# Mutating a minibinder against Neck protein

The target is Neck protein.

Target sequence: MSVNIKALQQAKQAIRSKLEQYAKVSQKTVTVGIHSDAGEHPDSGMTNAQLGALLNYGNPDNKLYGNPAPIPPRPWLIPGVQSGKQDIVDTIAHGVANDLPLDQVLEQVGAFAAGAVQQYMTDLRTPPNSDYTIEQKGSDNALIDTGALRASVTYKVTNEKPDEGIL

Starting binder, 86 residues: MSEEEEEEGKGGGYYRLSPEIKKEFFKFLVKKLKKLMKDNKEFKKTLSKEERKILKQILKEAIKEFKSKNPEFDVDIEDDFDFVNE

Folding the sequences together gives this model.
Amino acid sequence: MSVNIKALQQAKQAIRSKLEQYAKVSQKTVTVGIHSDAGEHPDSGMTNAQLGALLNYGNPDNKLYGNPAPIPPRPWLIPGVQSGKQDIVDTIAHGVANDLPLDQVLEQVGAFAAGAVQQYMTDLRTPPNSDYTIEQKGSDNALIDTGALRASVTYKVTNEKPDEGIL
Amino acid sequence: MSEEEEEEGKGGGYYRLSPEIKKEFFKFLVKKLKKLMKDNKEFKKTLSKEERKILKQILKEAIKEFKSKNPEFDVDIEDDFDFVNE
């Protein structure tokens, strides 16, 4: 009844090695949506990020030709990510089960999440441009280009925890 | 999902996946470690029933140490250790 110390030490080392791999993941951040580097929305005087937030939250004070024309909230970000939740979970499960490099799995998760958001925006026929005309200071009423907005959805994998006020 | 999972400040409209990702990675990591202990032919050939019980305790302690060193994982230590008993 002697204990096989060598086999137990090997098992302990394997467990510790796996946990240490996953400790590196804890230092990573994955974001999905319209980041500040997505630039200006065509012919609007707004960034894609500003426009995305406008549509997601709405604007009760919006005007069309100087008249009140409130924009209702049309959430696309959280519901879009949630629509892809099972695929994200399956991606992680597959990556862990097959010992894929963890950085590669994070890139796959980001890509799936961005694609899920883009597909969600497409499937909802996210508001036609004509329904969400924005009155701009000193400009024409700009139409929203939902294709350009959808195309600006990206993901990022970084080693930093982003602050909410920077983007 | 909490407000930590949605980062929609004035500069951008993005969603932070990190808490959910860490939770799912940890869940599947524990599942993989349990499978390694239960179904690994190498362990079955070399470890007795009593030694596998010791290994189960080693896994519990390693998980507790990992949570202690990595507080950013959004999990509490489970009293019943379902991931070990599954």

All structures and binding outcomes here were predicted by computer, and none was measured.

## 1. K22->P and F25->L

In the binder's first helix, K22 hydrogen-bonded to the backbone of target S26, and F25 lay among target Y22, V25, I92, V96, L102, V105 and L106. The interface after both mutations was plausibly less stable, so the starting design remained the parent. L25 reached only Y22 and I92, and P22 lost the hydrogen bond. Leucine probably underfilled the hydrophobic pocket, and proline may have strained the helix.

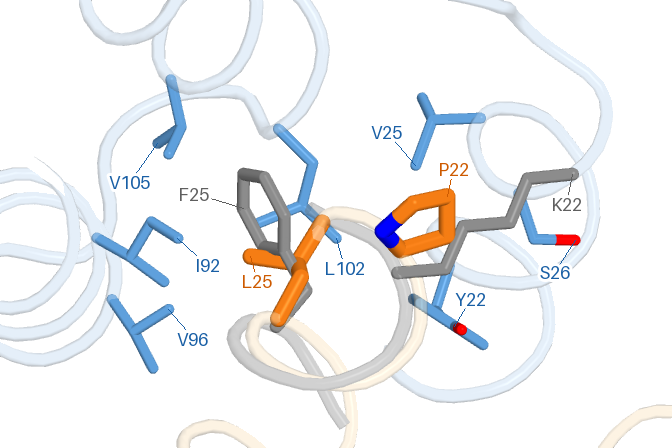
F25->L and K22->P near target Y22, S26 and I92, with old side chains gray, new ones orange and target residues blue. Here and below, any dashes link polar atoms that lie close in one sampled model; a bond that most other predictions lack is treated as absent in the text.

## 2. G13->S and L33->T

Binder G13, in the strand, paired backbones with target I34, while L33, in the first helix, touched target I15 and K18. Given these mutations, the variant was expected to fall short of the parent in binding. S13 kept the pairing and added a hydrogen bond to target A49's backbone, but T33 only grazed leucine's partners. Losing that hydrophobic contact may have outweighed the gain.

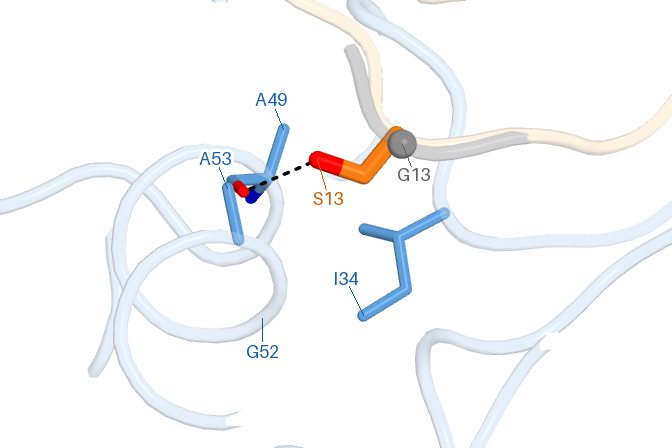
G13->S beside target I34, A49, G52 and A53.

## 3. F28->V and F73->Q

Binder F28, in the first helix, covered target V89, A93 and V96, and F73, in a loop, rested on target S26. With both replaced, the binder was predicted to hold the target less firmly. The variant could not be placed reliably, so its contacts are unknown, though removing two aromatic rings could have cost considerable packing.

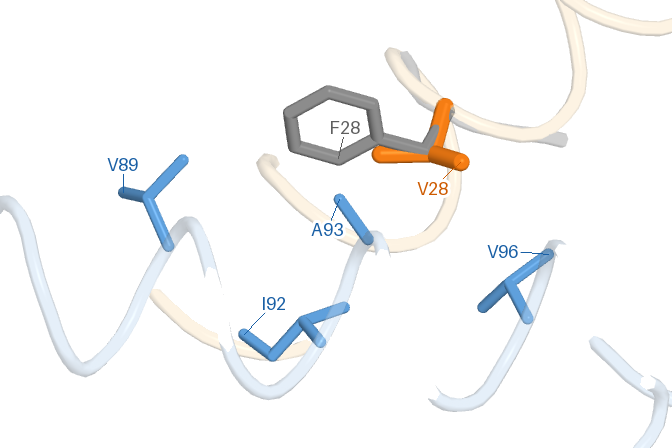
F28->V with target V89, I92, A93 and V96.

## 4. G11->D

Binder G11, in the loop before the strand, only brushed target S36, A49 and L167. The computed outcome was a complex of about unchanged stability, and the parent was kept. D11 merely skimmed A49, suggesting that its charge stayed largely outside the interface.

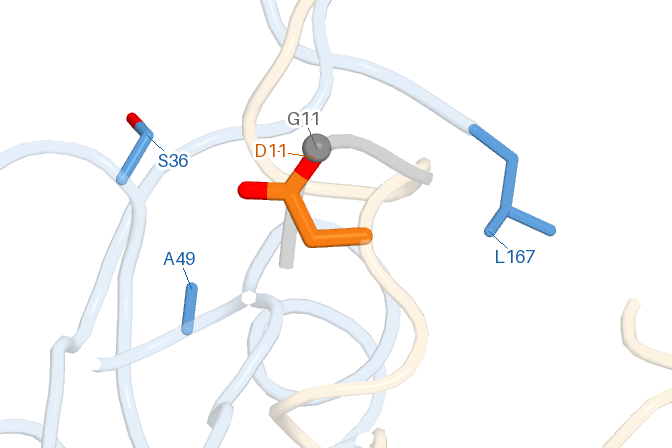
G11->D near target S36, A49 and L167.

## 5. G12->I

The binder's neighboring G12 made glancing contact with target I34, A49 and L167. The interface after this mutation was plausibly about as stable as before, and glycine stayed. I12 packed against target A53, so the loop apparently had room for bulk without profiting from it.

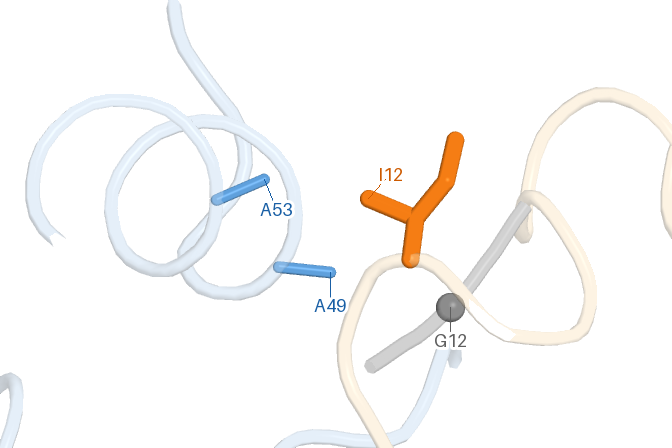
G12->I near target A49 and A53, with the old binder overlaid on the new pose.

## 6. E24->K and E51->F

Binder E24, in the first helix, lay against target V89 and I92, and E51, in the second, touched target N4. This variant was expected to bind less well than the parent. K24 barely reached I92, and F51 only brushed target V3 and L8. Either loss of packing could have mattered, and the new ring seemingly found no pocket.

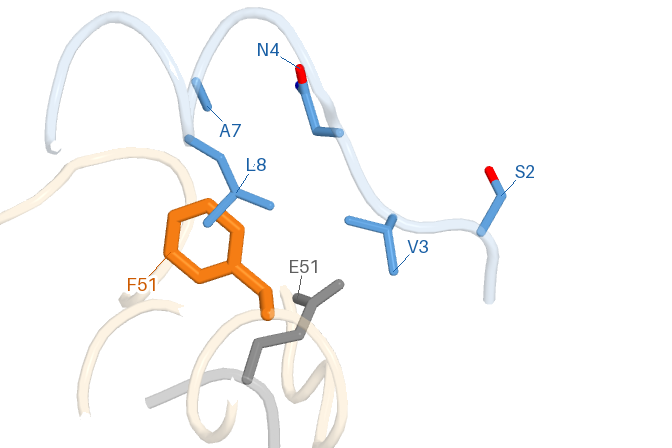
E51->F near target V3, N4, A7 and L8.

## 7. L59->H

Binder L59, in the second helix, packed against target I15. With histidine there, the modelled binder held the target less firmly. H59 still touched I15, but a polar ring is probably a poorer partner for isoleucine. Binder L47 also lost contact with target L8.

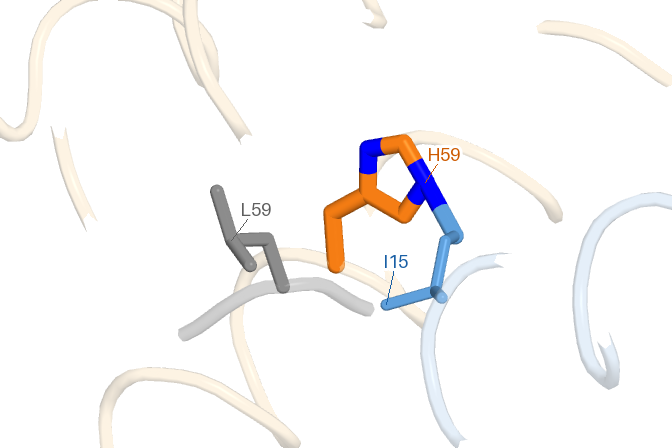
L59->H beside target I15.

## 8. G13->L and L36->E

Binder G13 offered only its backbone pairing with target I34, and L36, in the first helix, had no consistent target contact. Together the mutations were predicted to stabilize the complex, and this variant became the parent. L13 kept the pairing and nestled among target A53, N56, Y57, W76 and L77, whereas E36 sat near the like-charged target D99. The added packing looked the likelier benefit, although neither mutation was tested alone.

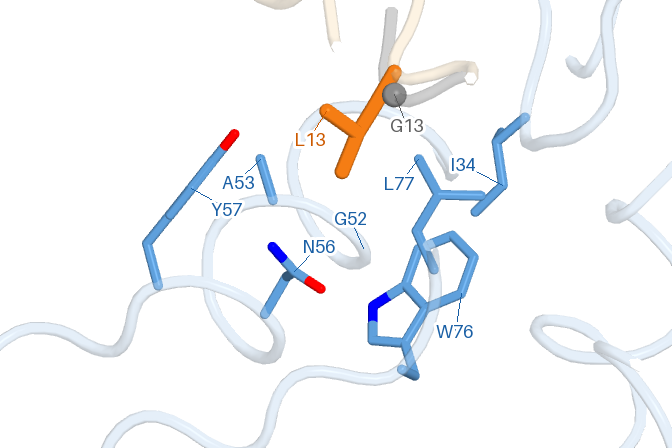
G13->L among target I34, A53, N56, Y57, W76 and L77.

## 9. G12->A and L33->V

In the new parent, G12 skimmed target I34, H35, S36 and A49, and L33 packed against target K18 and L19. The resulting interface was plausibly less stable. A12 gained contact with H35, but V33 scarcely reached target I15 and K18. As with threonine, a shorter, β-branched residue at 33 may have suited both the helix and the contact poorly.

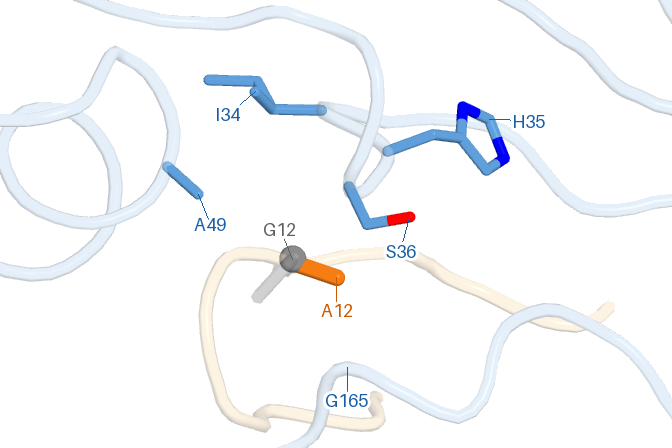
G12->A near target I34, H35, S36 and A49.

## 10. L29->V and K32->I

In the binder's first helix, L29 touched target K18, L19 and Y22. K32 lay on target V96 and A97, hydrogen-bonded to A97's backbone and formed a salt bridge with target D99. The variant was expected to trail the parent in binding. V29 kept Y22 and gained V96 but lost K18 and L19, while I32 kept only the packing. Both the shorter reach and the missing charge probably hurt.

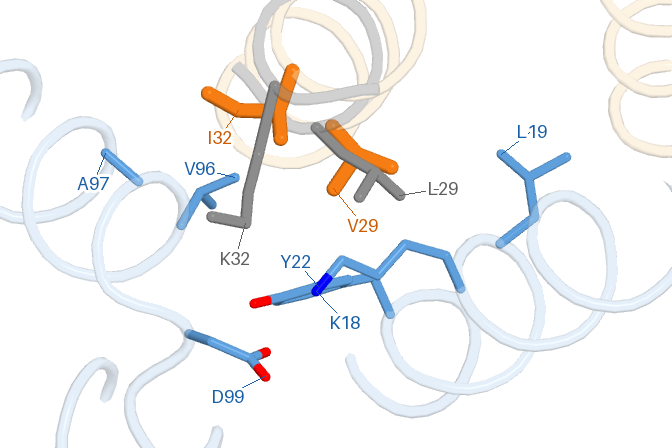
L29->V and K32->I with target K18, L19, Y22, V96, A97 and D99.

## 11. L13->G and R16->F

Binder L13 filled the patch around target W76. Further along the strand, R16 hydrogen-bonded to target T29, touched T31 and formed a salt bridge with E160. With both mutations, the binder was predicted to hold the target about as firmly, and the parent stood. G13 retained only the backbone pairing, and F16 lay across T29 and T31. Either phenylalanine compensated, or leucine mattered less than its contacts suggested.

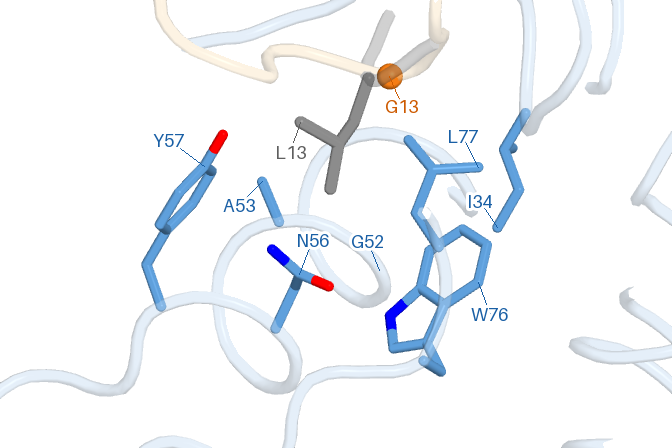
L13->G near target I34, A53, Y57, W76 and L77.

## 12. F26->K

Binder F26, in the first helix, hardly touched target L19. The computed outcome was a more stable complex, and the variant became the parent. K26 packed against target Y22, where lysine's long chain could lie along the ring while leaving its charge exposed. Contacts also shifted elsewhere, including a new hydrogen bond from binder E6 to target N56, so the benefit may not have been purely local.

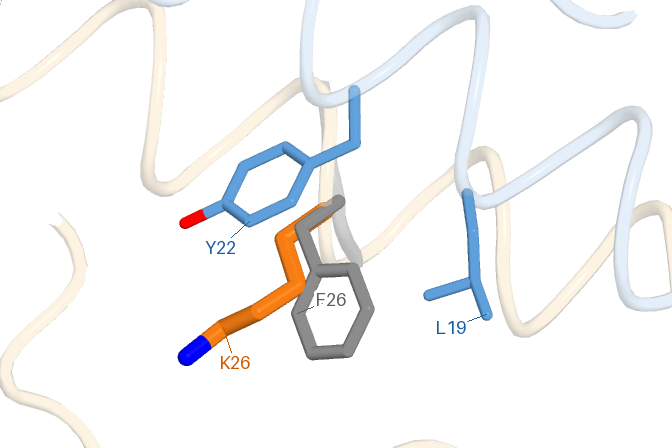
F26->K beside target L19 and Y22.

## 13. G12->E and F43->R

Binder G12 lightly touched target I34, H35, S36 and A49, and F43, in the loop between the helices, covered target A7 and A11. The interface afterward was plausibly far less stable. E12 packed against H35 and S36, but R43 made no lasting contact. Arginine probably suited the nonpolar alanine patch poorly, though glutamate may have shared the blame.

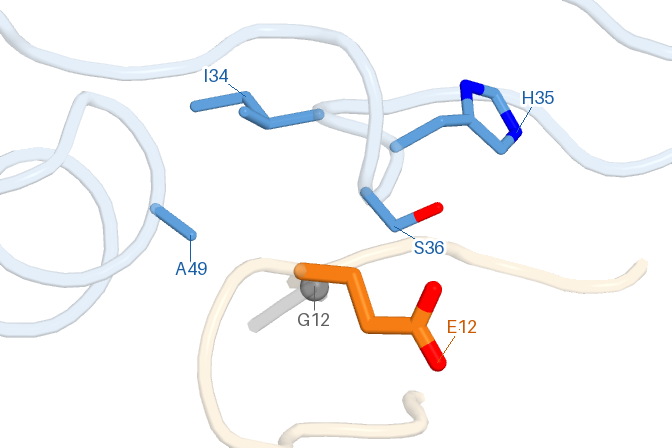
G12->E near target I34, H35, S36 and A49.

## 14. S18->D and F66->Y

Binder S18, at the start of the first helix, hydrogen-bonded to target V30's backbone. F66, in the second helix, touched target L19, Y22 and A23. The variant was expected to surpass the parent in binding, and replaced it. D18 kept its bond, added a backbone-to-backbone one with V30 and packed against target T29 and V30, while Y66 lay on L19 and E20. Aspartate often caps helices and may have steadied this junction, but the two contributions could not be separated.

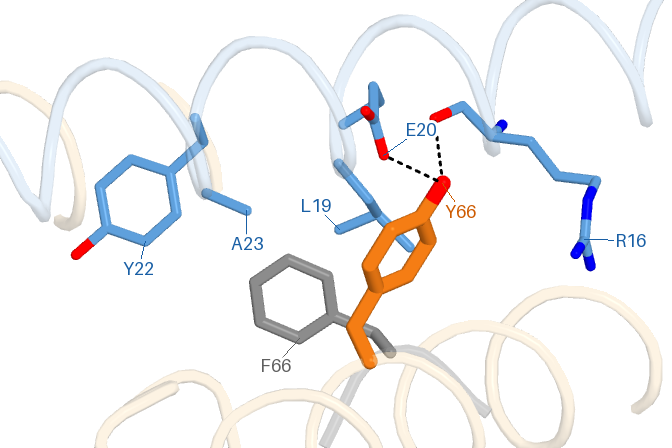
F66->Y with target R16, L19, E20, Y22 and A23.

## 15. Y14->F and F28->N

Binder Y14, in the strand, touched target T31, H35 and G165, and F28 covered target V89, I92, A93 and V96. With these mutations, the modelled binder held the target far less firmly, and the parent was kept. F14 retained T31 and H35, exchanging G165 for I166, whereas N28 lost V89 and I92. A small polar residue on this hydrophobic surface was the likelier cause.

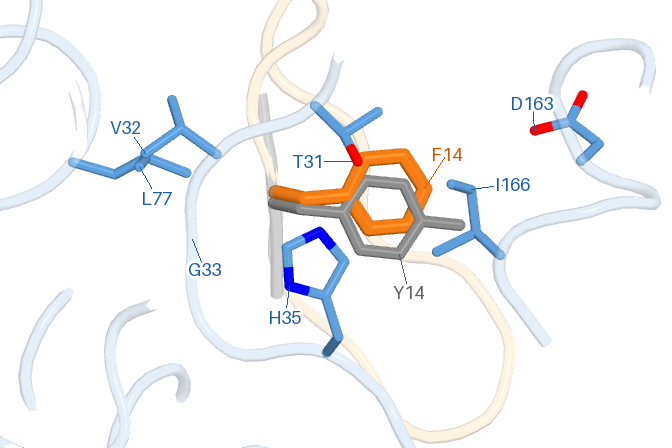
Y14->F near target T31, H35 and I166.

## What the target wants

The best design came from variant 14 and carried G13->L, S18->D, F26->K, L36->E and F66->Y. It had a confidently modelled interface and was predicted to bind far better than the start.

Final binder: MSEEEEEEGKGGLYYRLDPEIKKEFKKFLVKKLKKEMKDNKEFKKTLSKEERKILKQILKEAIKEYKSKNPEFDVDIEDDFDFVNE

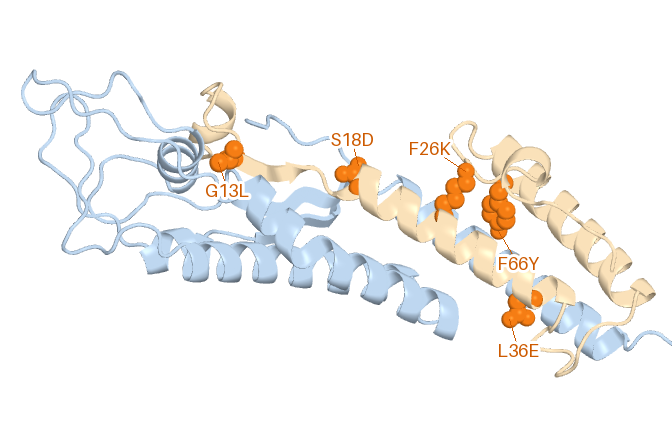
The final complex, with the target pale blue, the binder pale orange and mutated side chains as orange spheres.

The predictions favor a binder whose L13, Y15 and L17 pair backbones with target I34, V32 and V30. Leucine at binder position 13 can also fill the patch near target W76, though its own benefit is uncertain.

Along the first helix, they favor large aromatics at 25 and 28 against the hydrophobic surface around target I92 and V96, leucines at 29 and 33, and lysine at 32 to meet target D99. Lysine at 26, beside target Y22, was the only mutation to improve predicted binding alone. Binder F43 and L59 appear best kept hydrophobic, and D18 with Y66 is favored as a pair.

Positions 11 and 12 tolerated aspartate and isoleucine, respectively, without predicted gain. The changes to avoid appear to be proline within the first helix and smaller or polar replacements at the hydrophobic anchors, although most of that evidence came from paired mutations.